Side-chain swaps in a nanobody directed at a YdhG-like protein

The target was a YdhG-like domain-containing protein from the Patescibacteria group, possibly a single domain of it: MKTYKDINEYIKAIPKEFSPKVKEMREISKKLVPRGVESIKYGMPTIELNGKNFIHFASMKGHLGFYPAPSGIKAVEEELKKKGISFSKGCIRFPYDKPLPVPLITKVIKFRLKEEKSK

The starting nanobody, numbered sequentially rather than by an antibody scheme, was: QVQLQESGGGLVQAGGSLRLSCAASGNISSDAIYGWYRQAPGKERELVAGILSEYNTDYADSVKGRFTISRDNAKNTVYLQMNSLKPEDTAVYYCAVDKYFSFGYSGSSAYWGQGTQVTVSS

This is the structural model for those sequences.
């Protein structure tokens, strides 16, 4: 039974073949959300902003799961379909064997940042 | 729409075990997050355990090492194995799923079961 204090502990605990994409997503998040606070929620790497959960990402069996809230996904839905990137209403699924689409991830996070500023 | 039905509650002596089950109806993706929550009379509902996958679980400090959450996607069912039960574990236990993982927004996408009573006698 596994719990994690922080993202470092999470990365050490998951299979090594999954960790590169978790590390990459973490670095993207730190760059784009410099005021964000790292935590673990539901056993998932989490970035909090203004005392609230902002984004999550997690190692899944076949992909890195990115949880930017449904509004973030809806904002890029047409591009996801066009590029053939698998998604649900709450999660974008990034295969381990393909590069992360950094421009798309950036669009999603910037949209979410704009939402938070207008609150 | 999602409906959740808890089962497996009951009366048990301190030190005993119970296994709770939560069956979900409807289309629930493997990306959804399930949780077990509990509420004792006069207290706030609190998270007991949450699960996304075998790599992504979390537990309240008060239940670590005693409770285990697990998930069977083929059956759309989540379980809570509760061992070494204590009187302070007495509560109504609720299953919840955050289908769209939208917490932090108004109009949460979480769905809740009706609850199952767990009573641990001293």
């Amino acid at each position: 039974m596994k719990t994690y204090k922080d993202i470092n502990e999470y990365i050490k605990a998951i299979p090594k073949e999954f960790s590169p994409k978790v590390k990459e997503m973490r670095e993207i998040s730190k760059k784009l959300v410099p005021r964000g606070v790292e935590s673990i929620k539901y056993g998932m790497p989490t970035i909090e902003l203004n005392g609230k959960n902002f984004i999550h990402f997690a190692s899944m069996k076949g992909h890195l799961g990115f949880y930017p809230a449904p509004s973030g996904i809806k904002a890029v839905e047409e591009e996801l379909k066009k590029k053939g990137i698998s998604f649900s209403k709450g999660c974008i699924r990034f295969p381990y064997d393909k590069p992360l689409p950094v421009p798309l991830i950036t669009k999603v996070i910037k949209f979410r940042l704009k939402e938070e500023k207008s609150k | 729409q999602v409906q959740l039905q808890e089962s497996g509650g009951g009366l048990v002596q301190a030190g005993g075990s119970l296994r709770l089950s939560c069956a979900a109806s409807g289309n629930i993706s493997s990306d959804a997050i399930y949780g077990w929550y509990r509420q004792a009379p006069g207290k706030e509902r609190e998270l007991v355990a949450g699960i996304l996958s075998e790599y992504n679980t979390d537990y309240a400090d008060s239940v670590k090492g005693r409770f285990t959450i697990s998930r069977d996607n083929a059956k759309n069912t989540v379980y809570l194995q509760m061992n070494s039960l204590k009187p302070e574990d007495t509560a109504v236990y609720y299953c919840a799923v955050d289908k769209y993982f939208s917490f932090g927004y108004s109009g949460s996408s979480a769905y809740w079961g009706q609850g199952t009573q767990v009573t641990v006698s001293s």

The site combined the target's strand residues Met44, His56, Tyr67 and Arg93 with helix residues such as Tyr10 and Phe18 and loop residues such as Tyr42, Met60 and Lys89. All structures and binding effects were computed, not measured, and may be mistaken.

The first design, N56L in CDR2, was predicted to be severely damaging. The binder's Asn56 had hydrogen-bonded to the target's Tyr10 and lain against Met44. With leucine, which cannot form that bond, no reliable complex emerged, suggesting that the position needed a polar group.

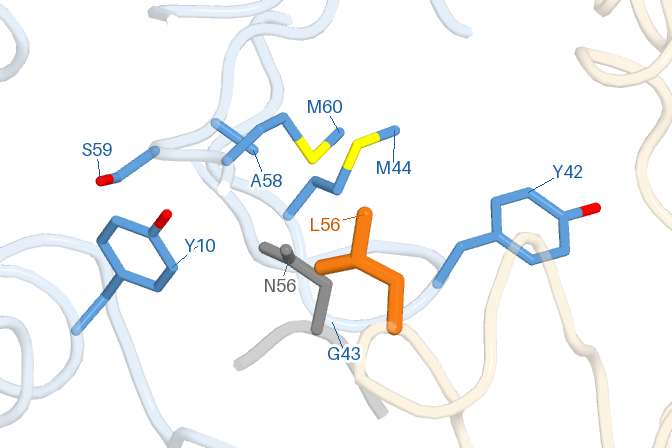
N56L near the target's Tyr10 and Met44, with the old side chain gray, the new one orange and target residues blue. These views use one predicted model apiece and draw its polar contacts as dashes; some don't hold up in repeat predictions, and the text doesn't count them.

Combining Y55R in CDR2 with F101R and Y105W in CDR3 was far inferior by the score. The binder's Tyr55 had rested on the target's Ile14, Pro15 and Phe18, Phe101 on Tyr42, Met44, His56 and Tyr67, and Tyr105 on Ala69. The variant could not be placed with confidence. Arginine probably suited these largely nonpolar patches poorly, although the swaps were not separated.

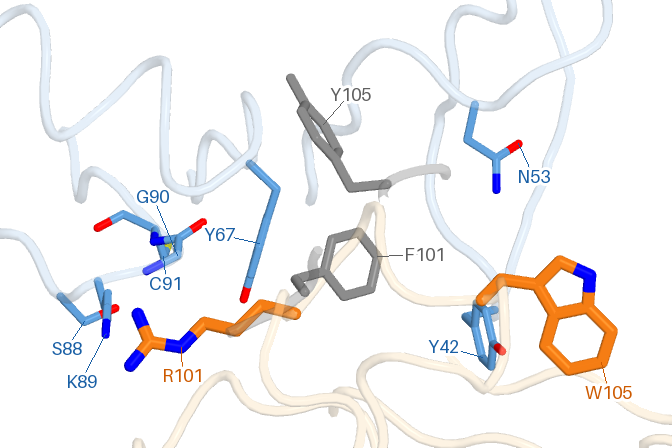
Y105W and F101R laid onto the earlier pose, near the target's Tyr42, Asn53 and Tyr67.

D58Y, in CDR2, was predicted to be advantageous and was carried forward. Aspartate had touched the target's Tyr42; tyrosine kept that contact and reached Gly43, while the binder's Asn56 slipped off Met44. An aromatic ring plausibly made a better neighbour for Tyr42 than a carboxylate.

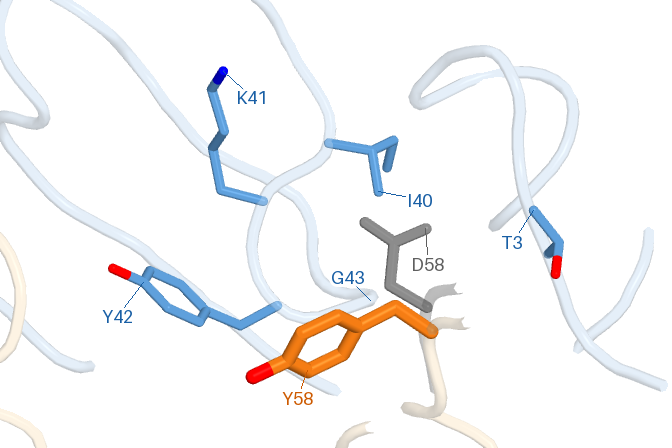
D58Y beside the target's Tyr42 and Gly43.

The next design, T57I in CDR2 with Y105F and S109D in CDR3, was superior by the score, and all three swaps were kept. Ile57 gave up threonine's hydrogen bond to the backbone of the target's Lys2 and only grazed the surface. Tyr105 had by then lain against the target's Asn53, Phe54, His56 and Ala69, hydrogen-bonding to the Phe54 backbone; phenylalanine, lacking the hydroxyl, moved to Tyr42, which the binder's Phe103 left. Asp109 formed a salt bridge with the target's Lys89, where serine had made no lasting contact, and the binder's Asn56 settled against Tyr10 and Met44. Any of these changes could have contributed.

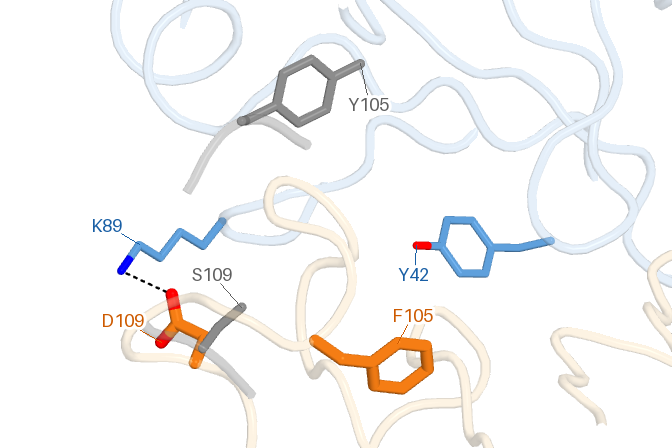
Y105F and S109D near the target's Tyr42 and Lys89, with the old binder laid onto the new pose.

S30T in CDR1, L52R in CDR2 and Y100F in CDR3 were together predicted to be highly damaging. The binder's Ser30 had only brushed the target's Met60, and Tyr100 had lain on Ser88 and Lys89, while Leu52 had nestled among Met44, Met60 and Tyr67. No dependable pose remained. A charge in that hydrophobic pocket was the likeliest cause, though it was not tested alone.

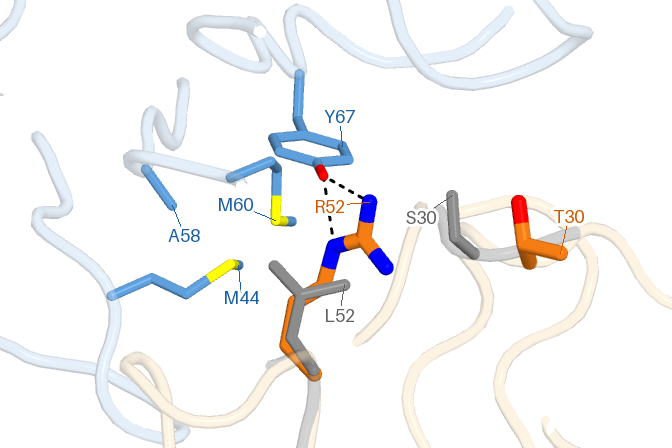
L52R and S30T with the target's Met44, Met60 and Tyr67.

A design carrying Y55G, Y100D and F101L also fell far below the best design so far by the score. It removed the binder's aromatic rings from the target's Pro15 and Phe18, from Ser88 and Lys89, and from the patch around Met44 and Tyr67. Its binding geometry was uncertain, so the loss could not be traced to one position.

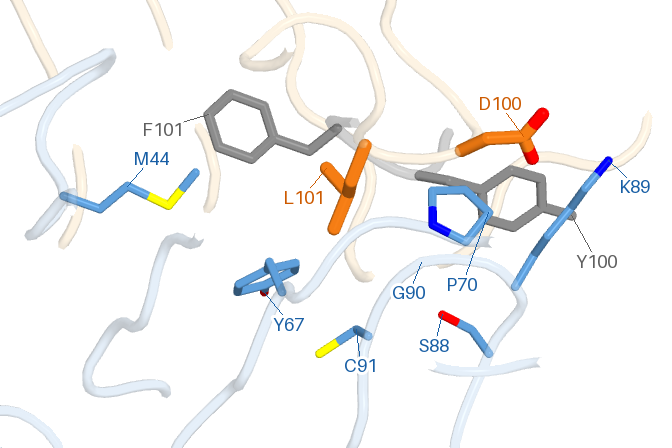
F101L and Y100D near the target's Met44, Tyr67 and Lys89.

K99L, in CDR3, was predicted to be damaging. Neither lysine nor leucine made steady contact with the target, but the salt bridge from the binder's Asp109 to the target's Lys89 disappeared. Any effect was presumably indirect, perhaps through the shape of the loop.

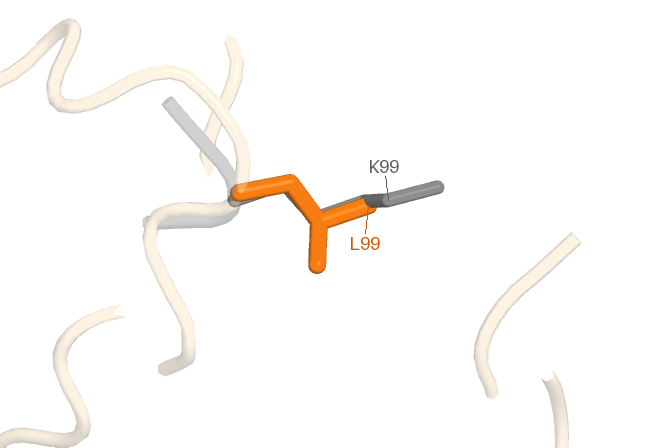
K99L, with no target residue close enough to be drawn.

With D31G in CDR1, L52P in CDR2 and S102L in CDR3, the design was greatly inferior by the score. The binder's Asp31 had formed a salt bridge with the target's Arg93 and a hydrogen bond to Ser88, Leu52 had occupied the methionine pocket, and Ser102 had touched Pro70. No convincing complex was found. Glycine removed the carboxylate and proline may have distorted CDR2, but their shares were unknown.

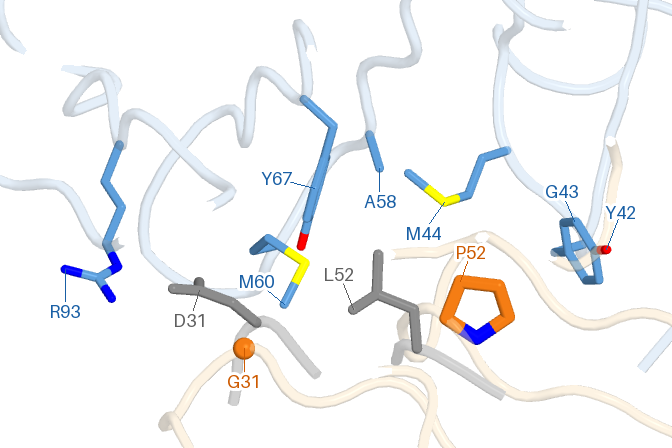
D31G and L52P laid onto the earlier pose, near the target's Met44, Met60, Tyr67 and Arg93.

The CDR3 combination Y100D, F101L and F105Y was predicted to be strongly damaging. Asp100 gained a salt bridge to the target's Lys89 and a backbone hydrogen bond with Gly90. However, Leu101 lay on Tyr67 and Gly90, away from Tyr42, Met44 and His56, and Tyr105 returned to the target's Phe54. The binder's Phe103 moved onto Tyr42 and Met44, and Asp31 lost its hydrogen bonds to Tyr67 and Ser88. The new charge pair apparently did not compensate for this rearrangement.

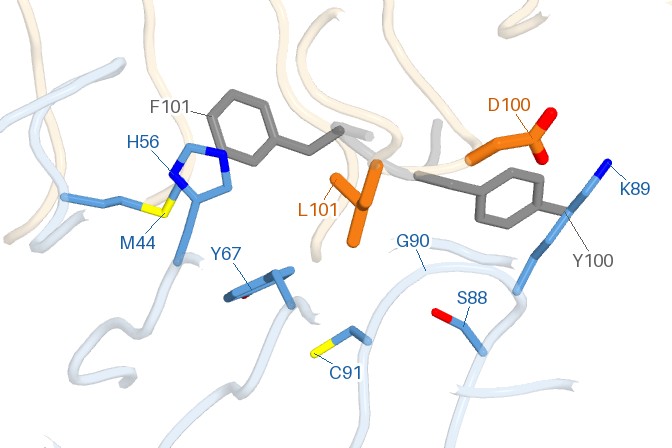
F101L and Y100D beside the target's Tyr67, Lys89 and Gly90.

Three CDR2 swaps, L52Y, Y55I and N56Q, gave a design much inferior by the score, with no trustworthy pose. They put a larger ring into the pocket of the target's Met44, Met60 and Tyr67, took the ring off Pro15 and Phe18, and lengthened the amide that had hydrogen-bonded to Tyr10 and the Ser59 backbone. This loop seemed to need a close fit, though no single swap could be blamed.

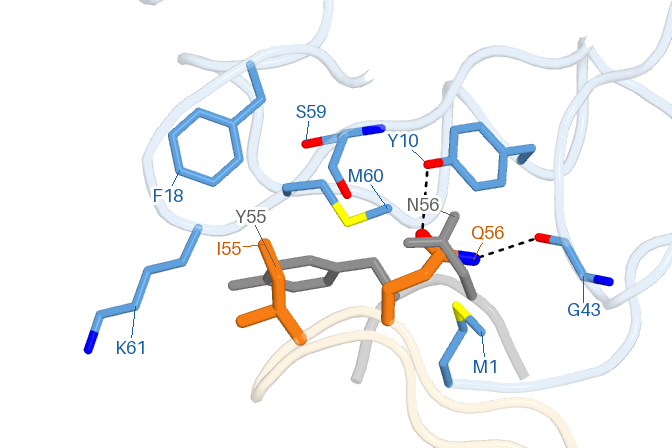
N56Q and Y55I near the target's Tyr10, Phe18 and Ser59.

On its own, D31Q was predicted to be damaging. Glutamine hydrogen-bonded to the target's His63 and still touched Arg93, but lost aspartate's salt bridge, its bonds to Ser88 and Tyr67, and its contact with Cys91. The binder's Leu52 also parted from Tyr67. A short, charged side chain appeared to suit this polar cluster better than a longer, neutral one.

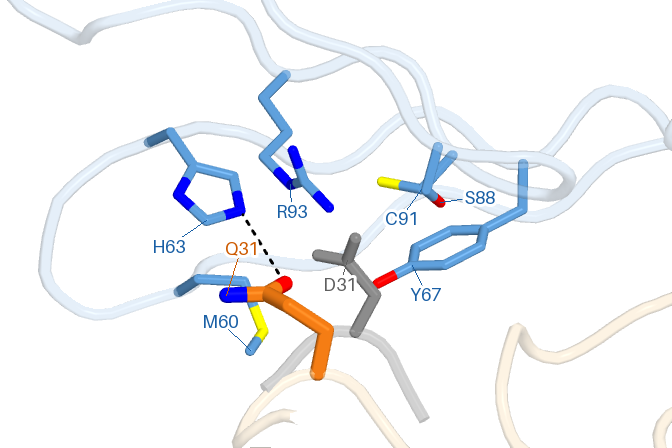
D31Q among the target's His63, Ser88 and Arg93.

Y100A, F101L and S108P, all in CDR3, were jointly predicted to be advantageous and entered the best design so far. Ala100 touched the target's Pro70 instead of Ser88 and Lys89. This time Leu101 retained phenylalanine's contacts with Tyr42, Met44, His56 and Tyr67, so the earlier losses involving F101L probably depended on the accompanying swaps. Pro108, like serine, stayed clear of the target and may have stiffened the loop. The contacts did not clearly explain the gain.

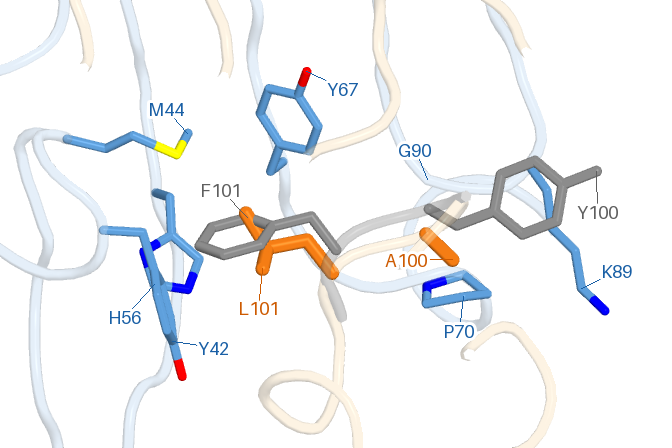
F101L and Y100A with the target's Tyr42, Met44, His56, Tyr67 and Pro70.

Repeated in this background, N56L was again predicted to be severely damaging, and the pose became unreliable. Leucine could replace neither of asparagine's hydrogen bonds, to the target's Tyr10 and Ser59 backbone, which reinforced the case for a polar side chain.

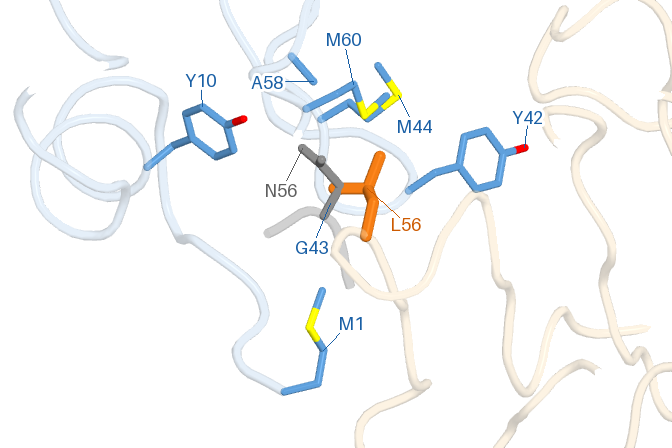
N56L in the later background, near the target's Tyr10 and Met44.

Y55W was predicted to be tolerated, with essentially no change, and was not adopted. Tryptophan kept the backbone hydrogen bond to the target's Tyr4 and the packing on Pro15 and Phe18, while extending to Ile14, Met60 and Lys61. There was evidently room for a larger ring, but the extra contact brought no computed benefit.

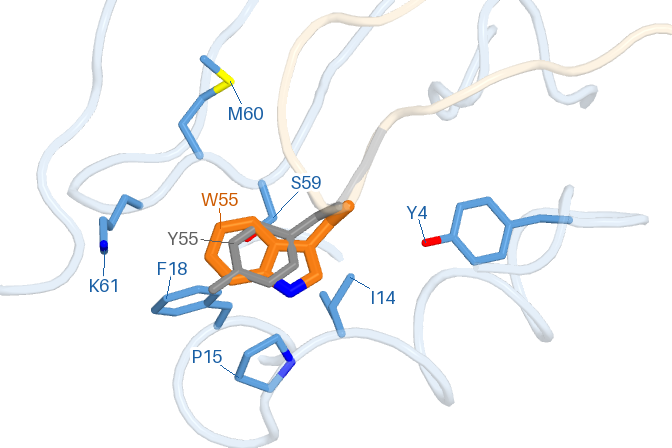
Y55W against the target's Ile14, Pro15, Phe18, Met60 and Lys61.

When K99L was tried again, it was about level by the score and was left out. Both side chains only skimmed the target's Gly90, and the Asp109 salt bridge survived. The earlier penalty therefore seemed to depend on the surrounding loop.

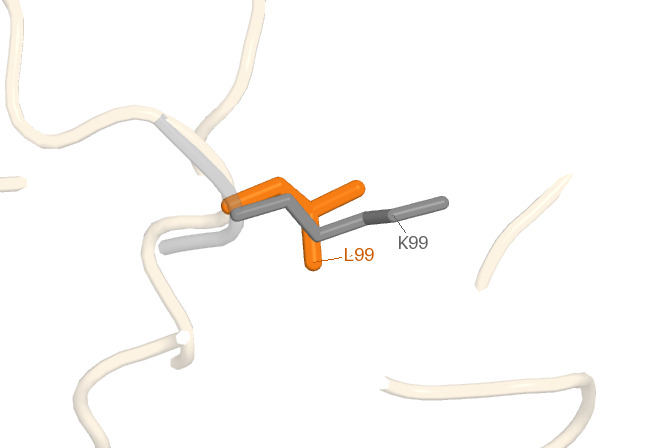
K99L in the later background, with no target residue near enough to be drawn.

The best design overall carried T57I, D58Y, Y100A, F101L, Y105F, S108P and S109D. It was far superior to the start by the score, and its interface was modelled with confidence.

Its sequence was: QVQLQESGGGLVQAGGSLRLSCAASGNISSDAIYGWYRQAPGKERELVAGILSEYNIYYADSVKGRFTISRDNAKNTVYLQMNSLKPEDTAVYYCAVDKALSFGFSGPDAYWGQGTQVTVSS

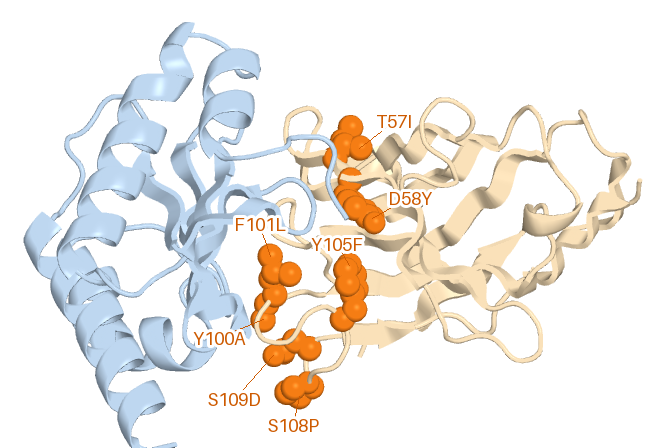
The final complex, with the target pale blue, the binder pale orange and side chains that differ from the start as orange spheres.

The predictions favored a hydrophobic centre held by precise polar contacts. The binder's Leu52 and a leucine or phenylalanine at 101 covered the target's Met44 and Tyr67, Tyr58 and Phe105 lay on Tyr42, and tyrosine or tryptophan at 55 covered Pro15 and Phe18. The polar anchors were Asn56, bonded to the target's Tyr10 and Ser59, and Asp31, paired with Arg93. Asp109 opposite Lys89 and a small Ala100 also featured, though both arrived with other swaps. The clearest things to avoid were leucine at 56 and a neutral replacement for Asp31. On the weaker evidence of combined swaps, the predictions also disfavored arginine in the hydrophobic patches, replacing Leu52, losing the ring at 55 and aspartate at 100.